The target is an Hpt domain protein from Oleidesulfovibrio.

Target sequence: MATRPMELPVFAPDEAAQHLGLRREDVLYLAGMFLQDVKAWRETLETVAVQPDLLRAAAHRLKGEAANLGAQALRAAAFALESAILSGSCRVQTEELRLALLAELEAFAQEMHDGWQGKEAGVSKVTD

Starting nanobody, numbered sequentially along the chain: EVQLVESGGGLVQAGGSLRLSCVASGIDIEFYFMAWYRQPPGNERDWVATIKNERIAYADSVKGRFTVSRDNAKNTLYLQMNSLEPEDTATYYCWDFNDNIWGQGTLVTVSS

Predicted structure:
Amino acid sequence: MATRPMELPVFAPDEAAQHLGLRREDVLYLAGMFLQDVKAWRETLETVAVQPDLLRAAAHRLKGEAANLGAQALRAAAFALESAILSGSCRVQTEELRLALLAELEAFAQEMHDGWQGKEAGVSKVTD
Amino acid sequence: EVQLVESGGGLVQAGGSLRLSCVASGIDIEFYFMAWYRQPPGNERDWVATIKNERIAYADSVKGRFTVSRDNAKNTLYLQMNSLEPEDTATYYCWDFNDNIWGQGTLVTVSS
Repeated sequence: MATRPMELPVFAPDEAAQHLGLRREDVLYLAGMFLQDVKAWRETLETVAVQPDLLRAAAHRLKGEAANLGAQALRAAAFALESAILSGSCRVQTEELRLALLAELEAFAQEMHDGWQGKEAGVSKVTD
Repeated sequence: EVQLVESGGGLVQAGGSLRLSCVASGIDIEFYFMAWYRQPPGNERDWVATIKNERIAYADSVKGRFTVSRDNAKNTLYLQMNSLEPEDTATYYCWDFNDNIWGQGTLVTVSS
């Protein structure tokens, strides 16, 4: 499992709420919706792994979702992958960044499971 | 450039129905995290519904009365609103969560 920088928050919901102009509970709800998509994101990143244009587009979409959730480490990994593809990085470097993005996706899912799922009432309601 | 344009708002009597549309350009809404929000006069924006892939979720206050659907060929998100109540009066917004882009809104007024 890749080691994460301890300086980037995995989930910063108060900062996200302020940025979005929404209530904290709206951000927790959106994070819960995102958690339901973790498997689909994993499958997407695996499916498009050797298709640079599609991988870049997936990284871009994930970067946006992560940025707006306050998932700053996840956003940084998605940004790094998108940037590497846009600058023409080789497949070895791109593959390393794709794997790092997958690791940050799992880290976010684990953080939400361990730290937020049982503590925030709104997260369980977004799964409708 | 991402643009979202809502339409379909208007004045309706309590118990009536309206269908709102949100036409998107610059993104493919099939793959985007999209939502409907509403802002009652003088109040904060309230979540109405969210759609991502095949998952749709609704606020408790609208569940059973409102239905979200999507026409990918037209790149359009819909909100079918039935059994409208005066408390549903608000400006309704379409939201692209991935890009944090809001539409201009469409006003729905429900008279008693």

Every structure, gain, loss and neutral effect described here is a computational estimate, not a measurement.

## Trial 1: F31W

Binder F31, in CDR1, rests against target R61 and hydrogen-bonds to it through the backbone. What does a larger aromatic ring do here?

Result: F31W is predicted to be neutral, and the starting sequence remains the working design. W31 still lies against target R61, without the hydrogen bond. The extra ring surface apparently finds nothing more to cover.

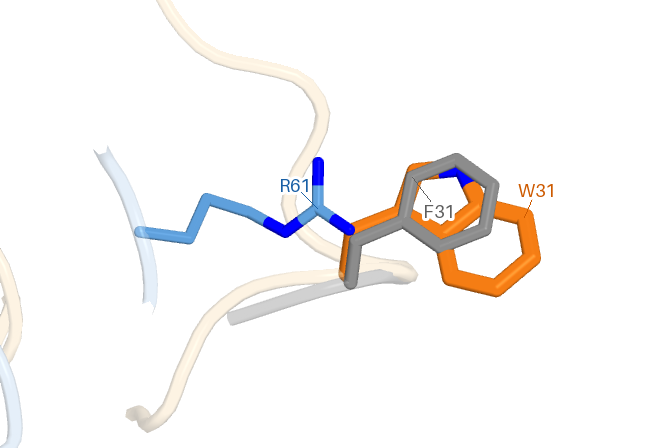
F31W beside target R61, with the old side chain in gray, the new one in orange and target residues in blue. Only one of the repeated predictions is pictured each time, with dashes for its possible hydrogen bonds; some don't hold up in repeat predictions, and the text doesn't count them.

## Trial 2: W95Y

In CDR3, binder W95 covers target L20, L22 and L30. Can tyrosine stand in for it?

Result: The mutation is predicted to be tolerated, with no gain, so W95 stays. Y95 keeps target L20 and hydrogen-bonds to N68, while binder W47 and T50 pick up target L30. These new contacts may offset the lost packing.

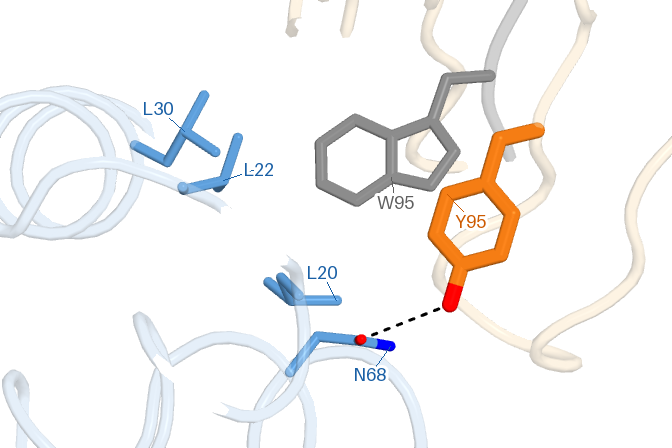
W95Y with target L20, L22, L30 and N68.

## Trial 3: F33M/N98R

Binder F33, in CDR1, contacts target L30, M33 and E65. Binder N98, in CDR3, hydrogen-bonds to target E65, N68 and the backbone of R61. How do methionine and arginine compare?

Result: The pair underperforms in silico and is dropped. The new methionine touches only target M33. R98 loses the hydrogen bonds to target R61 and E65 and brings its positive charge close to R61. Either change could explain the loss.

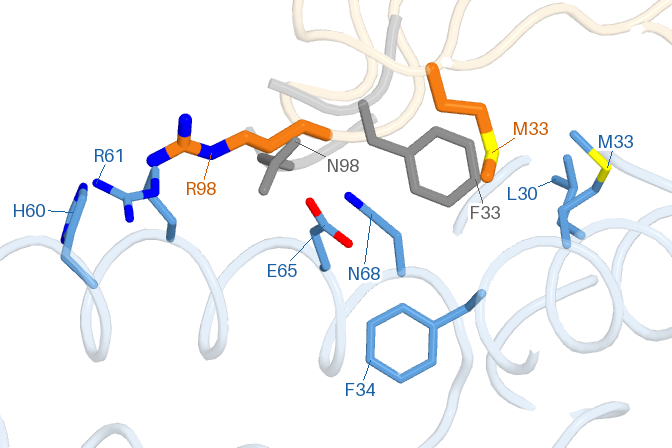
F33M/N98R with target L30, M33, R61, E65 and N68.

## Trial 4: T50P

Binder T50, in CDR2, touches target M33. What happens when proline takes its place?

Result: Predicted affinity increases, and T50P enters the working design. P50 reaches target L30 as well as M33, and binder N53 gains a hydrogen bond to target D37. A compact nonpolar ring probably suits this hydrophobic patch better than a hydroxyl-bearing side chain does.

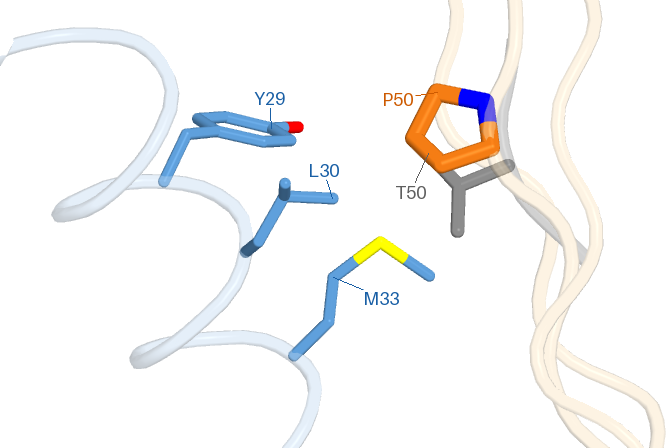
T50P with target Y29, L30 and M33.

## Trial 5: F33K

Binder F33 spans target L30, M33 and E65, with the acidic D37 nearby. Does a positive charge belong here?

Result: F33K brings a large predicted loss and is set aside. K33 forms salt bridges with target D37 and E65 but gives up L30 and M33, and binder K52 loses its own bridge to E65. The lysine seems to compete with a neighbor while leaving hydrophobic surface uncovered.

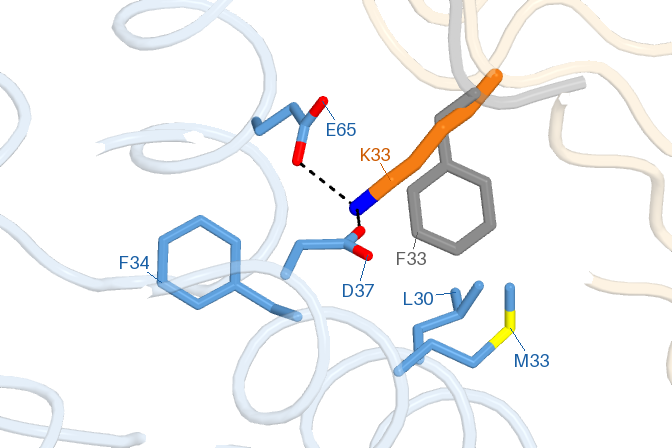
F33K with target L30, M33, D37 and E65.

## Trial 6: W95M

Binder W95 lies across target L20, L22 and L30. Is a flexible hydrophobic chain enough for these leucines?

Result: Methionine is predicted to be deleterious, so W95 is retained. M95 leaves the leucines and only grazes target N68, while binder F97 and N98 also lose contacts. Since tyrosine is tolerated, a broad aromatic ring probably both covers the target and supports CDR3.

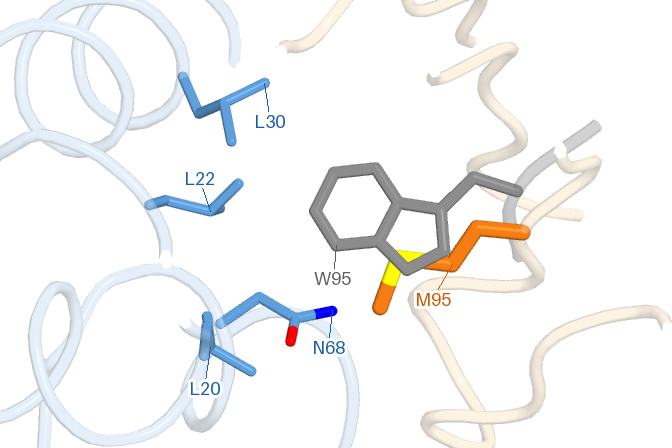
W95M with target L20, L22, L30 and N68.

## Trial 7: Y32E/F97Y

Binder Y32, in CDR1, leans on target R61. Binder F97, in CDR3, sits among target L30, E65, N68 and L69. What do an acid and an added hydroxyl bring?

Result: Predicted affinity decreases sharply, and neither mutation is kept. E32 forms a salt bridge with target R61, and Y97 adds hydrogen bonds to the backbone of target E65 and L69. However, binder F31, F33 and N53 lose contacts. The new polar bonds may not repay the cost of shedding water, though this trial cannot separate the mutations.

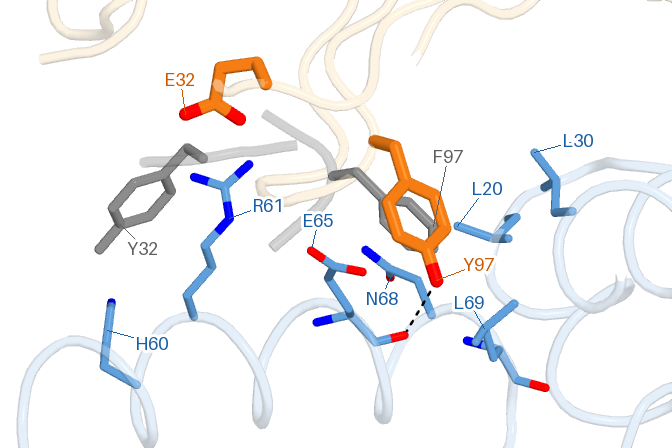
Y32E/F97Y with target L30, R61, E65, N68 and L69.

## Trial 8: F97I

Besides packing against target L30, E65, N68 and L69, binder F97 makes a backbone hydrogen bond to N68. Does this position need a ring?

Result: Isoleucine is predicted to be neutral, and F97 stays. I97 retains only the packing on target L30 and the backbone bond to N68, which suggests that these are the contacts that matter most here.

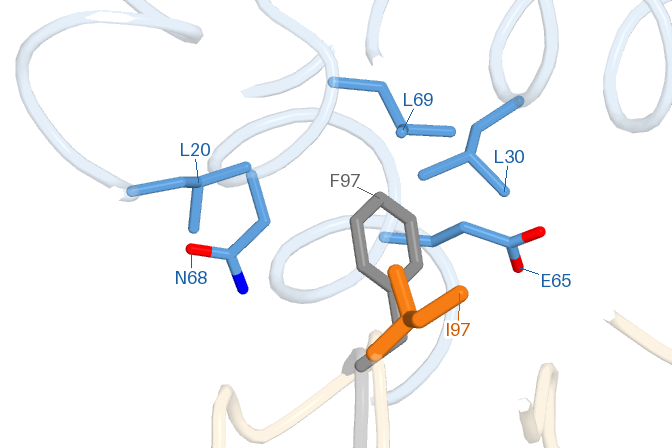
F97I with target L20, L30, E65, N68 and L69.

## Trial 9: F33R

The ring of binder F33 touches target L30, M33 and E65. How does arginine, with its flat charged tip, fare in this space?

Result: F33R is predicted to be severely damaging and is discarded. R33 bridges to target D37 and E65 and touches F34, but leaves L30 and M33. Binder K52 and N53 both lose their bonds to target D37. As with lysine, the charge appears to displace existing partners at the expense of hydrophobic packing.

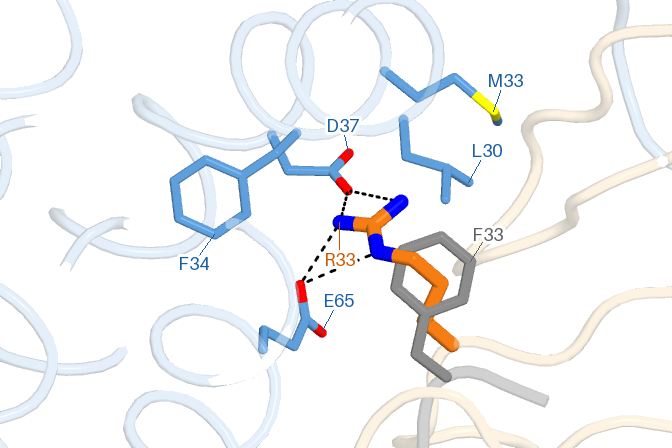
F33R with target L30, M33, F34, D37 and E65.

## Trial 10: F33I

Binder F33 offers a nonpolar face to target L30 and M33 and also meets E65. Can a branched hydrophobic residue do the same?

Result: The mutant underperforms by a wide margin in silico, so F33 remains. I33 touches only target E65, and binder N53 and N98 lose hydrogen bonds. Hydrophobicity alone seems insufficient, and the reach and flat shape of phenylalanine probably matter.

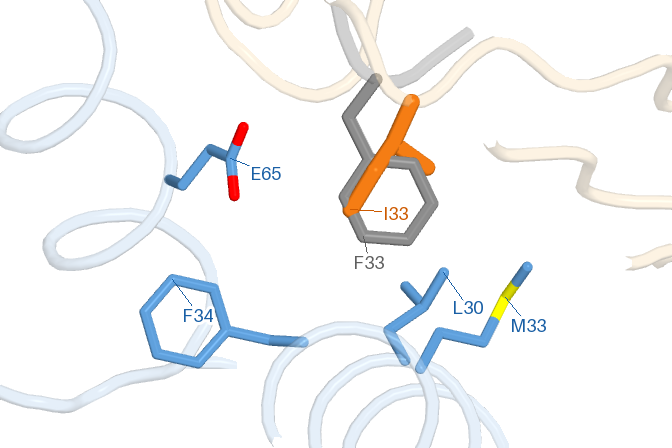
F33I with target L30, M33, F34 and E65.

## Trial 11: Y32E

Binder Y32 packs against the positively charged target R61. What does glutamate do here on its own?

Result: Y32E gives a predicted loss and is not adopted. This time E32 holds no steady contact with the target, and binder F31 also slips off R61. An opposite charge nearby does not guarantee a salt bridge. The loss is smaller than in trial 7, suggesting that F97Y adds to the damage in that pair.

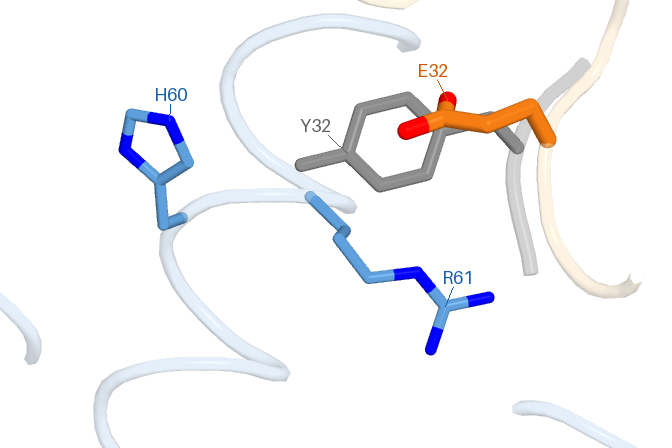
Y32E with target H60 and R61.

## Trial 12: F31L

Binder F31 touches only target R61. How does a smaller, aliphatic side chain compare?

Result: Leucine outperforms phenylalanine in silico, and the working design now carries F31L/T50P. L31 still packs against target R61, while binder F97 loses its contact with target E65. The contacts do not explain the gain, though leucine may fit the arginine's aliphatic stem more comfortably.

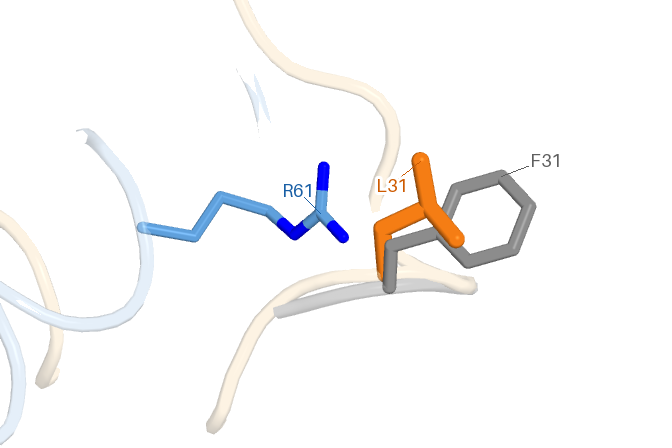
F31L with target R61.

## Trial 13: L31A

Binder L31 now rests on target R61. What follows from trimming it to a methyl group?

Result: Predicted affinity decreases, so L31 is kept. A31 still touches target R61 and makes a backbone hydrogen bond to it, but probably buries too little surface. Among these side chains, an intermediate size appears to fit best.

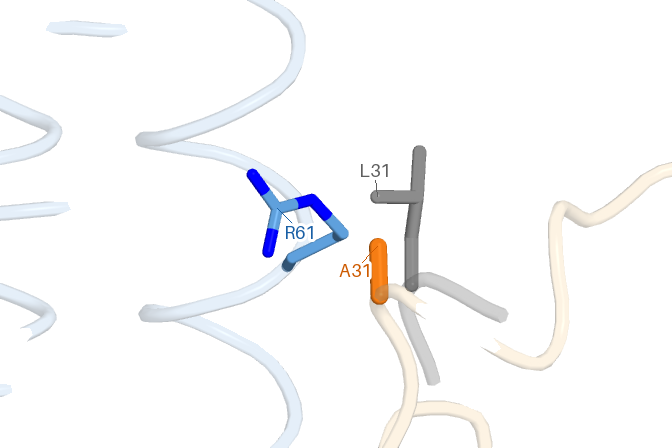
L31A with target R61.

## Trial 14: P50V

In the working design, binder P50 contacts target Y29, L30 and M33. Is valine, nonpolar and similar in size, interchangeable with it?

Result: P50V is predicted to be damaging, and proline stays. V50 retains only target M33, and binder A57 loses target Y29. Proline's contribution seems to depend on its ring shape or backbone constraint as well as its nonpolar character.

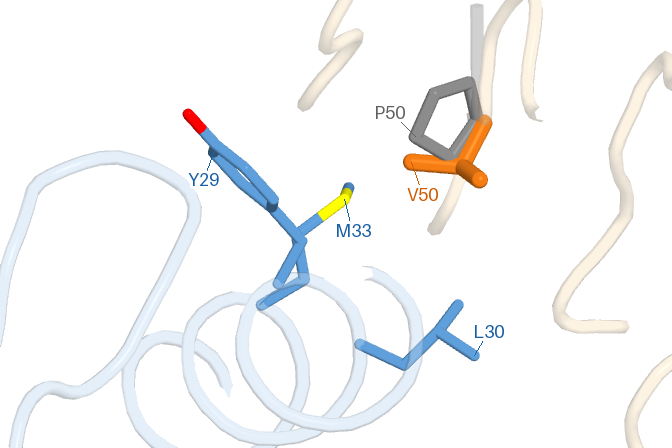
P50V with target Y29, L30 and M33.

## Trial 15: P50S

Binder P50 fills the space beside target Y29, L30 and M33. How does a small polar residue behave there?

Result: Serine causes a large predicted loss and is rejected. S50 touches only target M33, binder A57 loses target Y29, and binder N98 loses its backbone bond to target N68. Smaller and more polar than valine, serine probably covers this hydrophobic patch even less well.

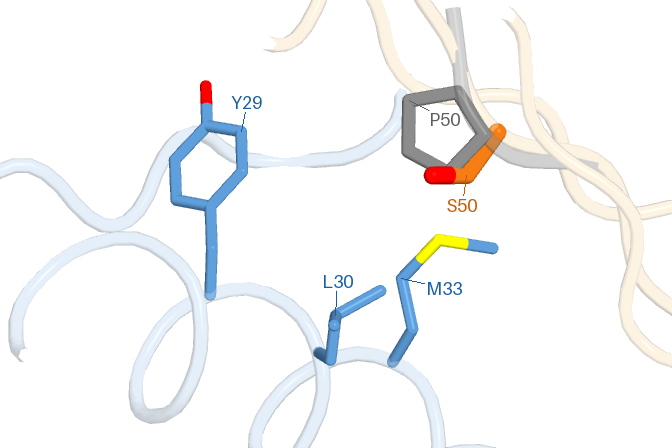
P50S with target Y29, L30 and M33.

## Trial 16: L31I/I51Q

Binder L31 lies against target R61, while binder I51, in CDR2, only brushes target M33. What comes of moving the branch at 31 and placing an amide at 51?

Result: The combination is predicted to be deleterious and is not carried forward. I31 keeps target R61, adding a backbone hydrogen bond, and Q51 touches V126 near the target's C-terminus. Like charges also approach each other, binder D46 near target D26 and binder K52 near target R61. Repulsion may contribute, but neither mutation can be singled out.

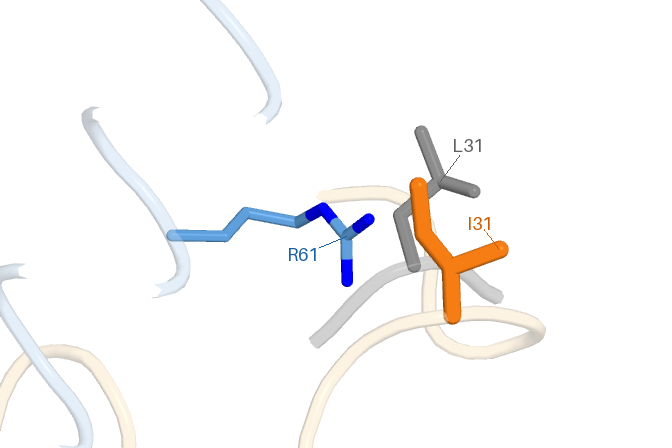
L31I with target R61.

## Trial 17: Y32L

Binder Y32 lays its ring against target R61. Can leucine serve here as it does at the neighboring position?

Result: Predicted affinity decreases steeply, and Y32 is retained. L32 makes no lasting target contact, binder P50 loses target L30, and binder N98 loses its backbone bond to target N68. With glutamate also underperforming, the aromatic ring likely matters, both for meeting the arginine and for seating the loops.

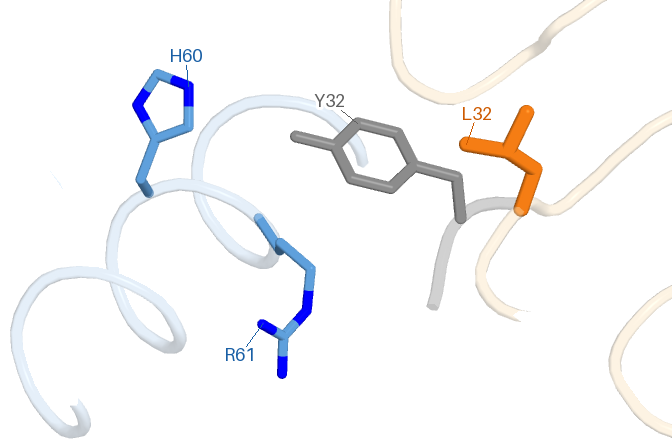
Y32L with target H60 and R61.

## Trial 18: R55K/A57G

In CDR2, binder R55 packs against and hydrogen-bonds to target Q36 and forms a salt bridge with D37. Binder A57 touches target Y29. What is the effect of making both side chains smaller?

Result: The pair is predicted to be advantageous, and both mutations join the working design. K55 keeps only the packing on target Q36, and G57 barely reaches target Y29 and M33. The thinner set of contacts does not account for the gain. CDR2 may settle with less strain, but the credit cannot be divided between the mutations.

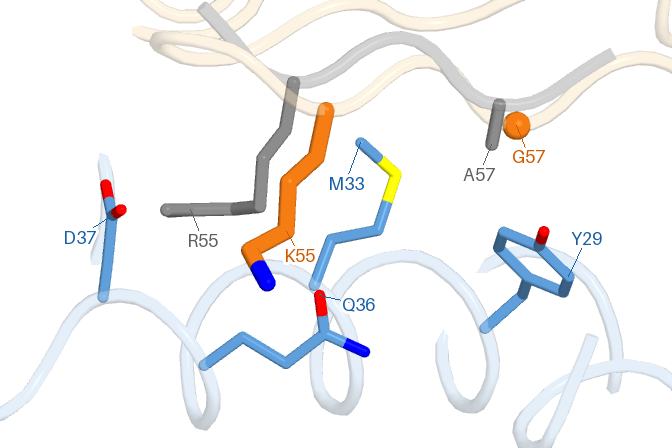
R55K/A57G with target Y29, M33, Q36 and D37.

## Trial 19: N53F/D99S

Binder N53, in CDR2, hydrogen-bonds to target D37. Binder D99, in CDR3, has only marginal contact with target H60 and N68. How do phenylalanine and serine fare in their places?

Result: Together they are predicted to be strongly deleterious, and the working design is unchanged. F53 presses against target D37 without a hydrogen bond, and S99 skims target N68. Salt bridges gained by binder D46 and K55 do not compensate. Covering a carboxylate with a nonpolar ring is a plausible cause, although D99S may share the responsibility.

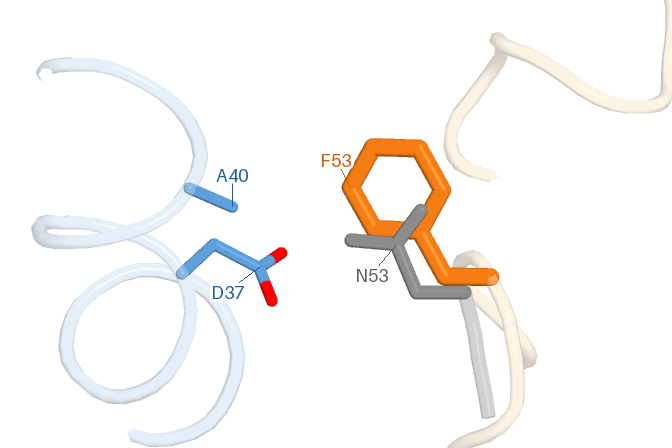
N53F with target D37 and A40.

## The final design

The best design carries F31L/T50P/R55K/A57G. It shows a large predicted gain over the starting nanobody, and its interface is modelled with confidence.

Final sequence: EVQLVESGGGLVQAGGSLRLSCVASGIDIELYFMAWYRQPPGNERDWVAPIKNEKIGYADSVKGRFTVSRDNAKNTLYLQMNSLEPEDTATYYCWDFNDNIWGQGTLVTVSS

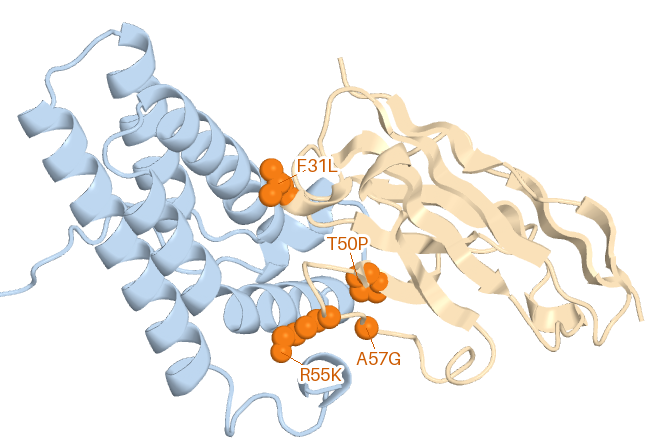
The final complex, with the target in pale blue, the binder in pale orange and the side chains that differ from the start as orange spheres.

## What this target wants from a binder

The predictions favor close, well-shaped cover for the target's hydrophobic patch of L20, L22, Y29, L30 and M33. On the binder, that means phenylalanine at 33, proline at 50 and an aromatic ring at 95, either tryptophan or tyrosine. Position 97 accepts phenylalanine or isoleucine, both of which touch target L30 and keep a backbone bond to N68. Framework residues Y37 and W47 complete this face of the binder, though neither is varied here.

Around the patch, the predictions favor leucine at 31 and tyrosine at 32 against target R61. The target's acidic D37 and E65 are served by binder K52 together with the amides of N53 and N98, although the evidence for those amides comes only from paired mutations. K55 and G57 are likewise favored as a pair.

The predictions argue against a positive charge or isoleucine at binder position 33, valine or serine at 50, alanine at 31, and glutamate, leucine or methionine in place of the rings as tried at 32 (E, L) and 95 (M). On this surface, an added salt bridge or hydrogen bond is not expected to help when it costs hydrophobic packing or takes a partner from a neighboring residue.